# Fitting a minibinder to molybdopterin-guanine dinucleotide biosynthesis protein B

A surface that mixes prolines and aliphatic side chains with charged groups and exposed backbone poses a chemical problem: a partner must cover the greasy parts without stranding polar atoms away from water. Here that surface belonged to molybdopterin-guanine dinucleotide biosynthesis protein B from Eubacteriales, and the partner was a 71-residue helical minibinder.

Target sequence: MNKNPLIVGITGVKNSGKTTLMEKLIQALSARGLKVASIKHDAHQFVADTPGTDSYRHKAAGAFASIIFDKDKFLLVKDGSFDIPDMLPFFKGADIVLIEGAKQTPYPKLEALRKGNSETPITPTNQLIALMTDTEYQVNGVPSLDINDVEGAIKVILSLMP

Starting binder: MSWDKFSDEELEEIIRFLERIARTYEELAKTSDPEYYGEMYRALRDAYRRLKKYYEKLLAYRKKKGLKPKR

Predicted structure:
Amino acid sequence: MNKNPLIVGITGVKNSGKTTLMEKLIQALSARGLKVASIKHDAHQFVADTPGTDSYRHKAAGAFASIIFDKDKFLLVKDGSFDIPDMLPFFKGADIVLIEGAKQTPYPKLEALRKGNSETPITPTNQLIALMTDTEYQVNGVPSLDINDVEGAIKVILSLMP
Amino acid sequence: MSWDKFSDEELEEIIRFLERIARTYEELAKTSDPEYYGEMYRALRDAYRRLKKYYEKLLAYRKKKGLKPKR
């Protein structure tokens, strides 16, 4: 049905509320029957699998990659150097992909701007489709929505879809 | 309705800005590899024009009904 998902970035500085906004958007879009995928880039190493499981032990023993799966899902852990385009084939069938921390990509972005955390947006203006904020900051040509206005954000996102 | 707080002038500025961005992606598509980056930039152009159309419909509806923003 949808061969190419809509891709939207969720940006903001640390503790701006971007993760909370991300979670609320995933929940609201999924509740509408959309298949939502997500990407999170983590600048620090992360623990991908559960220590002590067979798949974790395979990887710890030096496997380049490991998969564990059941009837409904799988988990892949793979060594390598990756970029966002490398991830997109995994999301065939999704309606929307939300990317947390997509500053260095060409995709349209919603930015969380929380009073007391940052005084100005970090997203290039030509990529900023809405500013989700509890401040009075204004960007010409970019709507500022209340930081809790999830429905407003959803309308922006859905309006980008074919 | 979160959009009903915007003035007609603010909506018009949003509409102009979205078209400006769409044209930027159109230009990027012309100078990019046509199989991947060109196709991506054209899809972005089209997405921005769909969003622009949403605001155009909102503005037209408000003008037709004589509605005012909540300000």

Every structure and binding outcome below was computed, and none was measured. Each design added mutations to the parent sequence, meaning the best one so far. Residues belong to the binder unless marked as the target's.

## 1. E13M and L51M

Put simply, E13M and L51M were predicted to make the binder stick far less tightly. In the parent sequence, Glu13 lay against target Asn140, and Leu51 against target Ile129, Val156 and Leu160. The variant had no reliable placement, so neither methionine could be singled out.

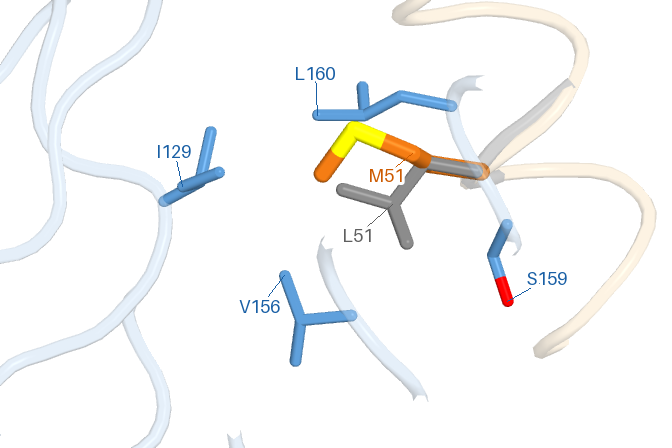
L51M is shown with the old side chain in gray, the new in orange, and target Ile129, Val156 and Leu160 in blue. The close-ups each come from a single predicted structure, whose polar contacts are dashed; only those that persist from model to model count as bonds in the text.

## 2. W3I and Y54L

In the W3I and Y54L variant, modelled binding was weaker. Trp3, in the opening loop, had covered target Pro143, Leu145 and Val156, while Tyr54 met target Ser159. Smaller side chains may have covered less surface, though no trustworthy complex emerged.

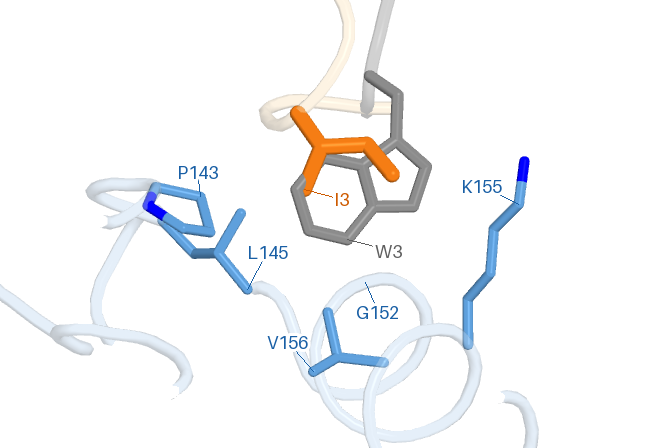
W3I is shown beside target Pro143, Leu145 and Val156.

## 3. K5I and R50V

Relative to the parent sequence, K5I and R50V gave a much poorer predicted binder, with no settled position. Lys5 had only grazed the target, but Arg50, on helix 2, had hydrogen-bonded to the backbone of target Leu160 and Met161, which valine's side chain cannot do.

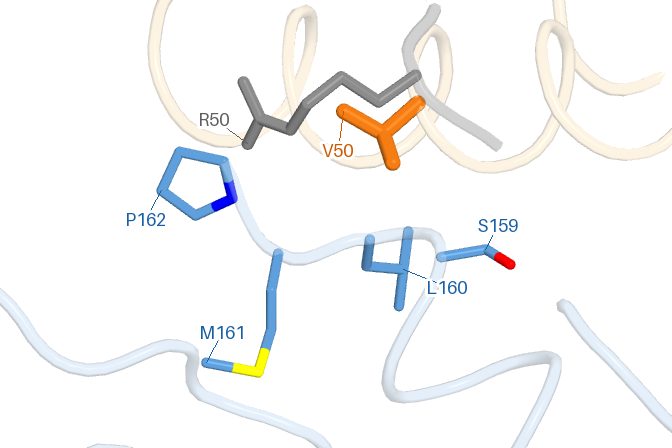
R50V is shown near target Leu160, Met161 and Pro162.

## 4. L44A and A47F

L44A and A47F, placed in the parent sequence, shifted computed binding sharply for the worse. Leu44 had rested on target Pro106, and Ala47 on target Leu160. Moving bulk along helix 2 perhaps spoiled the fit, but the variant's placement was uncertain.

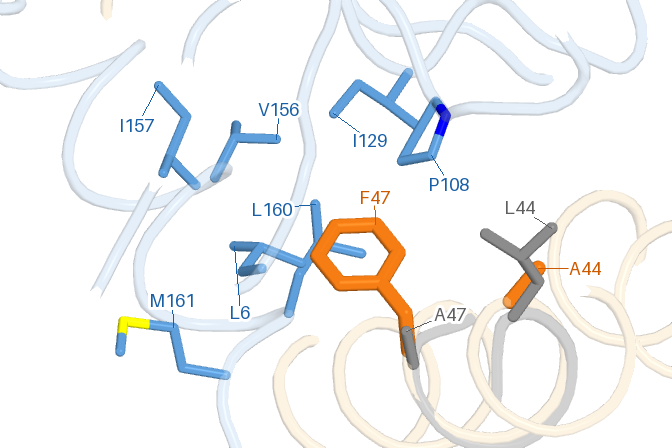
A47F and L44A are shown with target Leu6, Pro108, Ile129 and Leu160.

## 5. M1F, S2V, Y25Q and R50N

Modelling said M1F, S2V, Y25Q and R50N greatly weakened the interface, leaving no dependable arrangement. Three hydrogen-bonding residues changed at once: Ser2 had engaged target Asp149, Tyr25 the backbone of target Pro106, and Arg50 the target's C-terminal backbone.

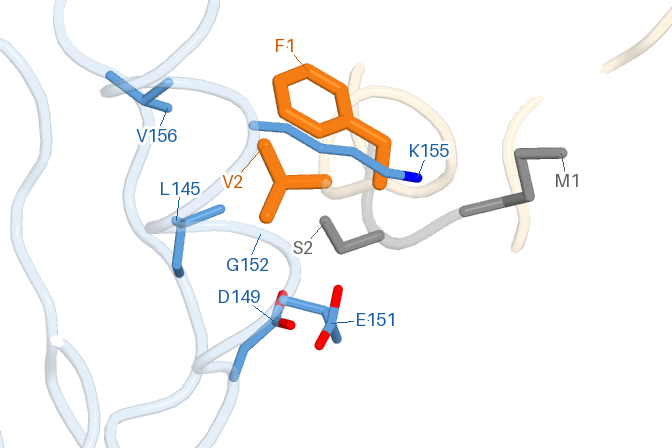
S2V and M1F are shown near target Asp149 and Lys155.

## 6. K5Q, T31I, L44I and Y48W

K5Q, T31I, L44I and Y48W greatly improved predicted binding. Trp48 kept the tyrosine's contacts with target Pro108 and Ile129, and its larger ring system also reached target Asn126 and Gln127. Ile44 touched target Tyr107 as well as Pro106. Gln5 hydrogen-bonded to the backbone of target Ser144, while Ile31 made no lasting contact.

Broader packing and the new hydrogen bond plausibly outweighed contacts lost elsewhere, including those with target Leu145, though no mutation was tested alone. All four were carried forward.

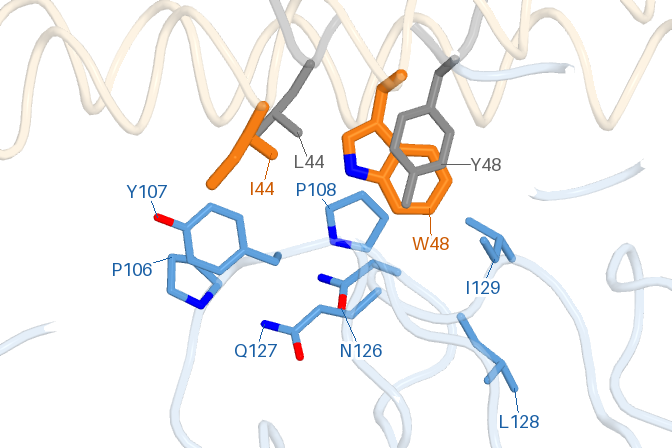
Y48W and L44I are shown with target Pro106, Tyr107, Pro108, Asn126, Gln127 and Ile129.

## 7. M1T and F17H

M1T and F17H were expected to make the binder stick more tightly. Met1 had leaned on target Lys155, and Phe17 on target Thr125 and Asn126, yet neither replacement held a contact. Gln5 gained packing against target Pro143, but the contacts did not really explain the improvement. Both mutations joined the parent sequence.

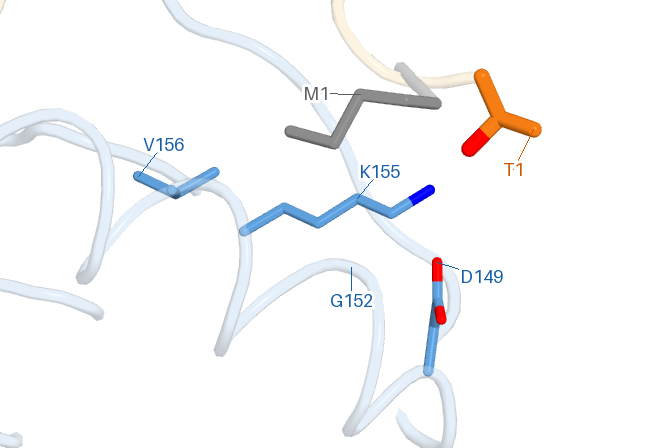
M1T is shown near target Asp149, Lys155 and Val156.

## 8. Q5G and E39K

With Q5G and E39K, predicted binding was far weaker, and the binder could not be placed reliably. Glycine removed the side chain that had met target Pro143 and Ser144, and may have loosened the loop. The charge reversal affected a residue that had only brushed target Asn4.

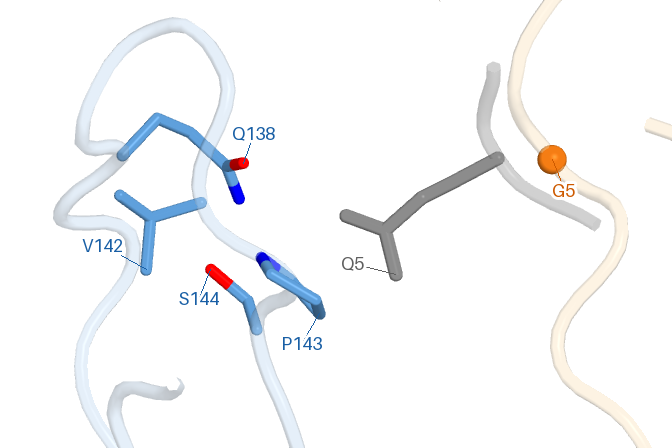
Q5G is shown beside target Pro143 and Ser144.

## 9. F6L, I14V, I44N and R50E

F6L, I14V, I44N and R50E made a much poorer modelled binder, which docked differently. Leu6 lost phenylalanine's hold on target Gly141 through Pro143, and Glu50 left the target's C-terminus. Polar Asn44 traded packing on target Pro106 and Tyr107 for backbone hydrogen bonds to target Pro5 and Ile7.

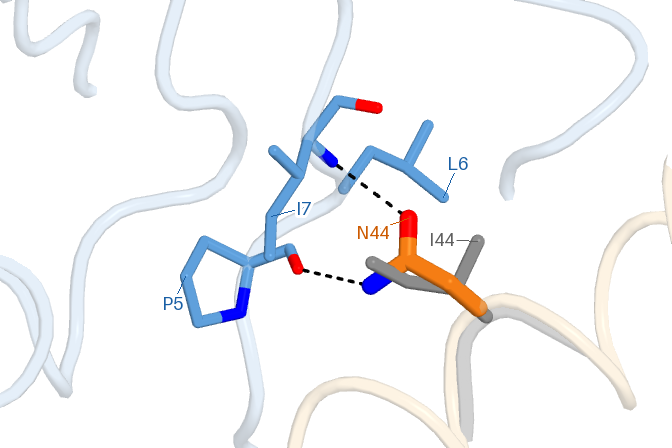
I44N is shown with target Pro5, Leu6 and Ile7.

## 10. Q5E and A47F

Added to the parent sequence, Q5E and A47F shifted computed binding unfavorably. Unlike alanine, Phe47 packed widely, against target Leu6, Val8, Pro108, Ile129 and Leu160. However, Glu5, lacking glutamine's amide donor, lost target Pro143 and Ser144, and Arg50 slipped off target Met161. Those losses possibly outweighed the added packing.

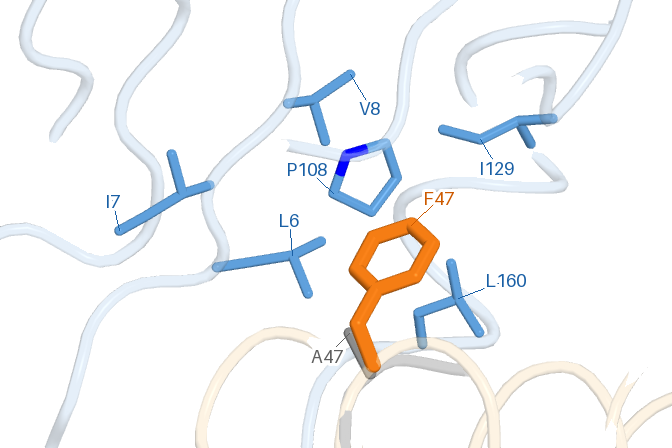
A47F is shown among target Leu6, Val8, Pro108, Ile129 and Leu160.

## 11. S2T, Q5H, Y36H and Y54V

According to the model, S2T, Q5H, Y36H and Y54V weakened the interface severely. Tyr36, in the loop between the helices, had covered target Pro85 and hydrogen-bonded to target Asp86. Neither His36 nor His5 held a contact, and Thr2's packing on target Pro143 and Leu145 apparently could not compensate.

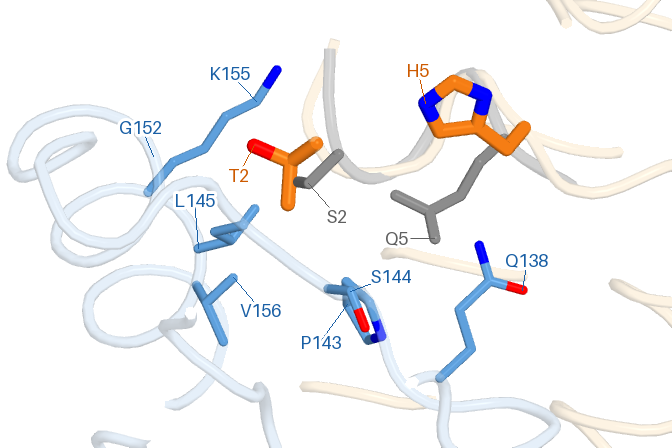
S2T and Q5H are shown near target Pro143, Ser144 and Leu145.

## 12. F6L and L51V

F6L and L51V weakened predicted binding greatly. Both shrank hydrophobic side chains, one that had spanned target Gly141 through Pro143 and one that had touched target Leu160. Without a credible complex, the cause remained open.

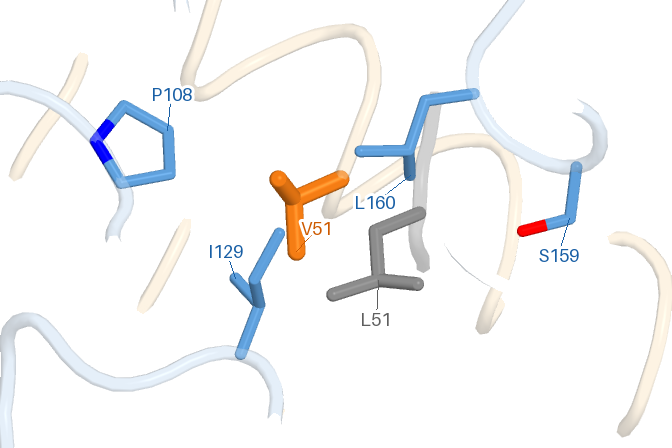
L51V is shown with target Ile129, Ser159 and Leu160.

## 13. I14L, Y36V, I44Y and Y54W

In short, I14L, Y36V, I44Y and Y54W made the modelled grip much looser. Tyr44 hydrogen-bonded to the backbone of target Ile7 and Trp54 reached target Lys155, but Val36 lost target Pro85 and Asp86. The binder shifted, perhaps to accommodate the larger rings, and Phe6 left target Gly141 and Val142.

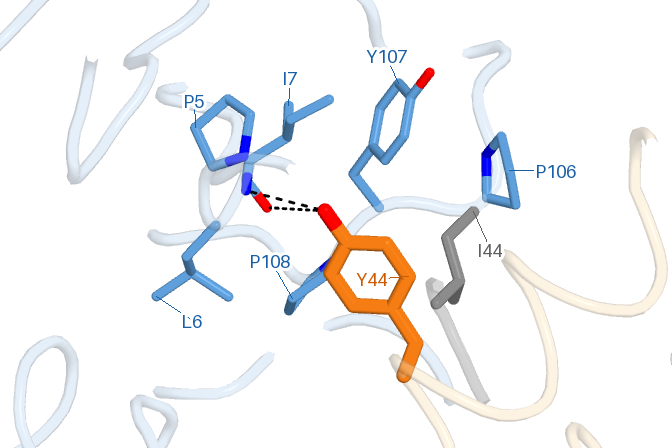
I44Y is shown beside target Ile7, Tyr107 and Pro108.

## 14. Y36E and R50M

In the Y36E and R50M variant, computed binding was far weaker, with no convincing placement. Glutamate put a negative charge where tyrosine had bonded to target Asp86. Methionine kept a long side chain but lacked arginine's donors for the backbone of target Leu160.

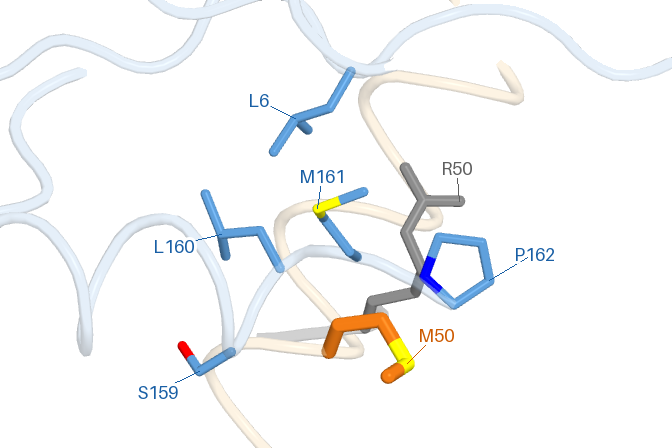
R50M is shown near target Leu160, Met161 and Pro162.

## 15. Y36I and R50K

Compared with the parent sequence, Y36I and R50K gave a far poorer predicted binder. Ile36 still touched target Pro85, and Lys50 still lay along target Leu160 through Pro162, but both positions lost their hydrogen bonds. Retaining the charge and much of the packing seemed insufficient.

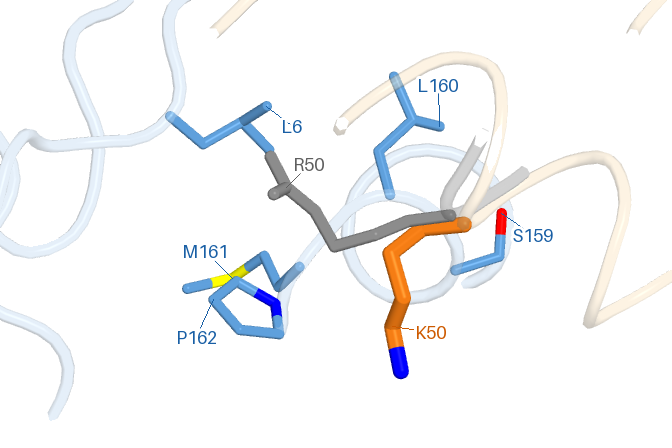
R50K is shown alongside target Leu160, Met161 and Pro162.

## 16. W3F, I21Q, I44L and L51A

W3F, I21Q, I44L and L51A left predicted binding about where it was. Phe3 and Leu44 kept their predecessors' partners, Gln21 added a hydrogen bond to target Asn126, and Ala51's backbone bonded to that of target Ser159. The binder shifted and Gln5 lost its contacts, so gains and losses may have cancelled. The parent sequence was retained.

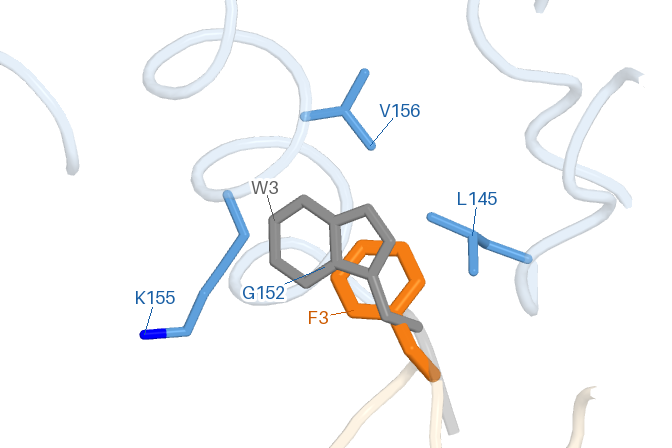
W3F is shown with target Leu145, Lys155 and Val156.

## 17. I14F and Y41F

Modelling indicated that I14F and Y41F greatly weakened the interface. Phe14, on helix 1, touched target Pro143 in addition to Gly141, Phe41 still met target Pro106, and Phe6 lost target Val142. These modest changes did not explain so large a drop.

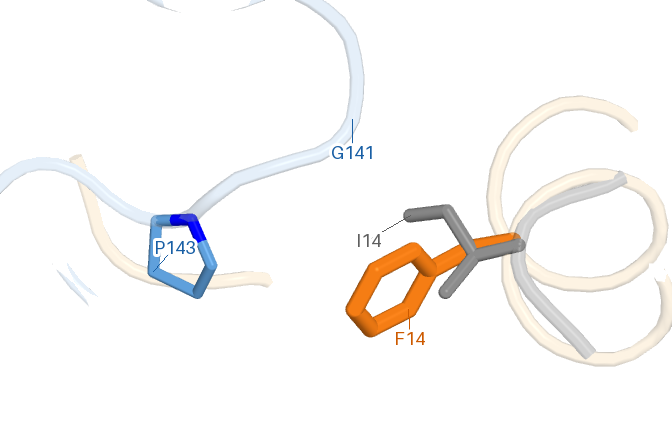
I14F is shown beside target Gly141 and Pro143.

## 18. Y37Q and L51Y

Y37Q and L51Y weakened computed binding. Tyr51 packed more widely than leucine and hydrogen-bonded to the backbone of target Ile129. But Gln37 gave up tyrosine's hydrogen bond to target Asp83 and packing on target Pro85, while Gln5 and Phe6 shed contacts, apparently a net loss.

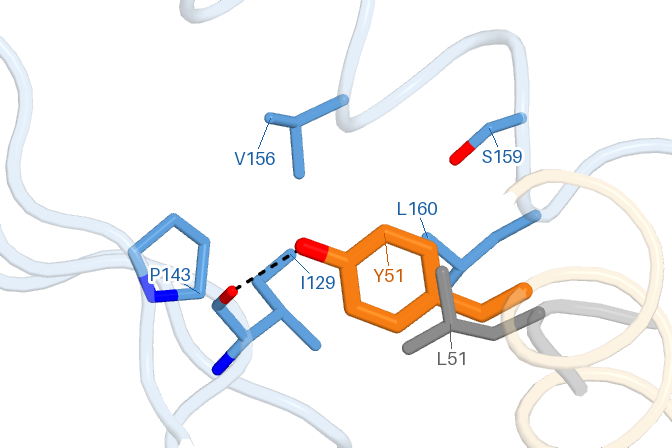
L51Y is shown among target Ile129, Val156, Ser159 and Leu160.

## 19. Q5G, I44L, A47F and G66K

Put simply, Q5G, I44L, A47F and G66K were predicted to make the binder stick much less tightly. Phe47 again covered the hydrophobic patch around target Ile129, and Lys66 found no steady partner. The binder shifted, Gly5 lost target Pro143 and Ser144, and Phe6 and Tyr36 lost some packing, suggesting that central contacts came at the edges' expense.

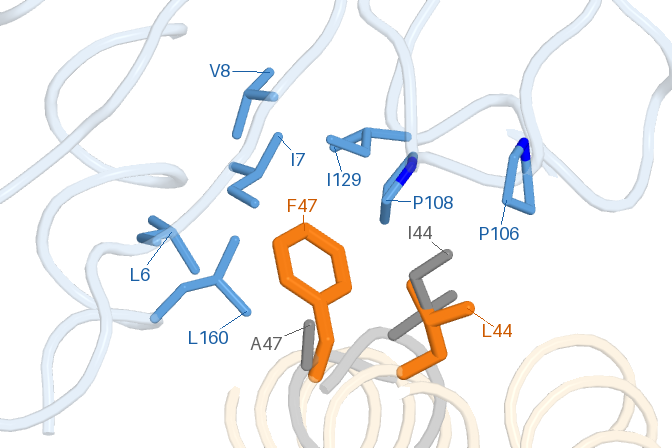
A47F and I44L are shown with target Leu6, Pro106, Pro108 and Ile129.

## What the predictions favor

Design 7 was the best overall, carrying M1T, K5Q, F17H, T31I, L44I and Y48W. Its predicted binding was far better than the start's, and its interface was modelled confidently.

Final binder: TSWDQFSDEELEEIIRHLERIARTYEELAKISDPEYYGEMYRAIRDAWRRLKKYYEKLLAYRKKKGLKPKR

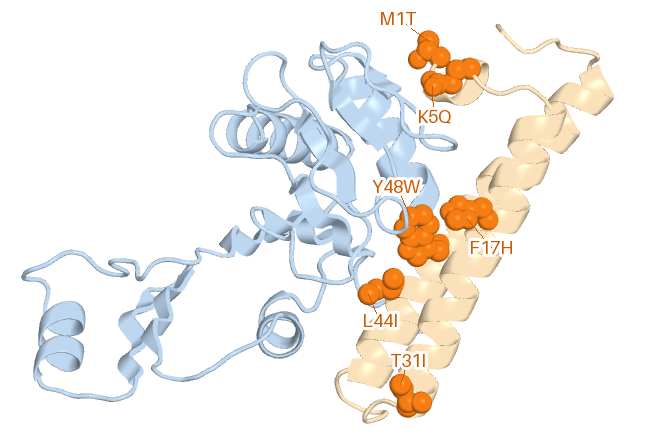
The final complex is shown with the target in pale blue, the binder in pale orange and side chains differing from the start as orange spheres.

Because mutations always came in groups, preferences at single positions are inferences. At the center, the predictions favor tryptophan at 48, spanning target Pro108, Asn126, Gln127 and Ile129, and isoleucine or leucine at 44, against target Pro106 and Tyr107. Tyr25, Met40 and Tyr41 also gathered around target Pro106. In the opening loop, they favor aromatic residues at 3 and 6 and glutamine at 5.

At the edges, they favor side chains that both pack and donate hydrogen bonds: Tyr36 and Tyr37 for target Asp86 and Asp83, and Arg50 for the backbone of target Leu160. Every design that replaced Tyr36 or Arg50 fared far worse. The predictions argue against replacing these residues, and against adding rings at 14, 44, 47 or 51, where new contacts repeatedly came with losses elsewhere.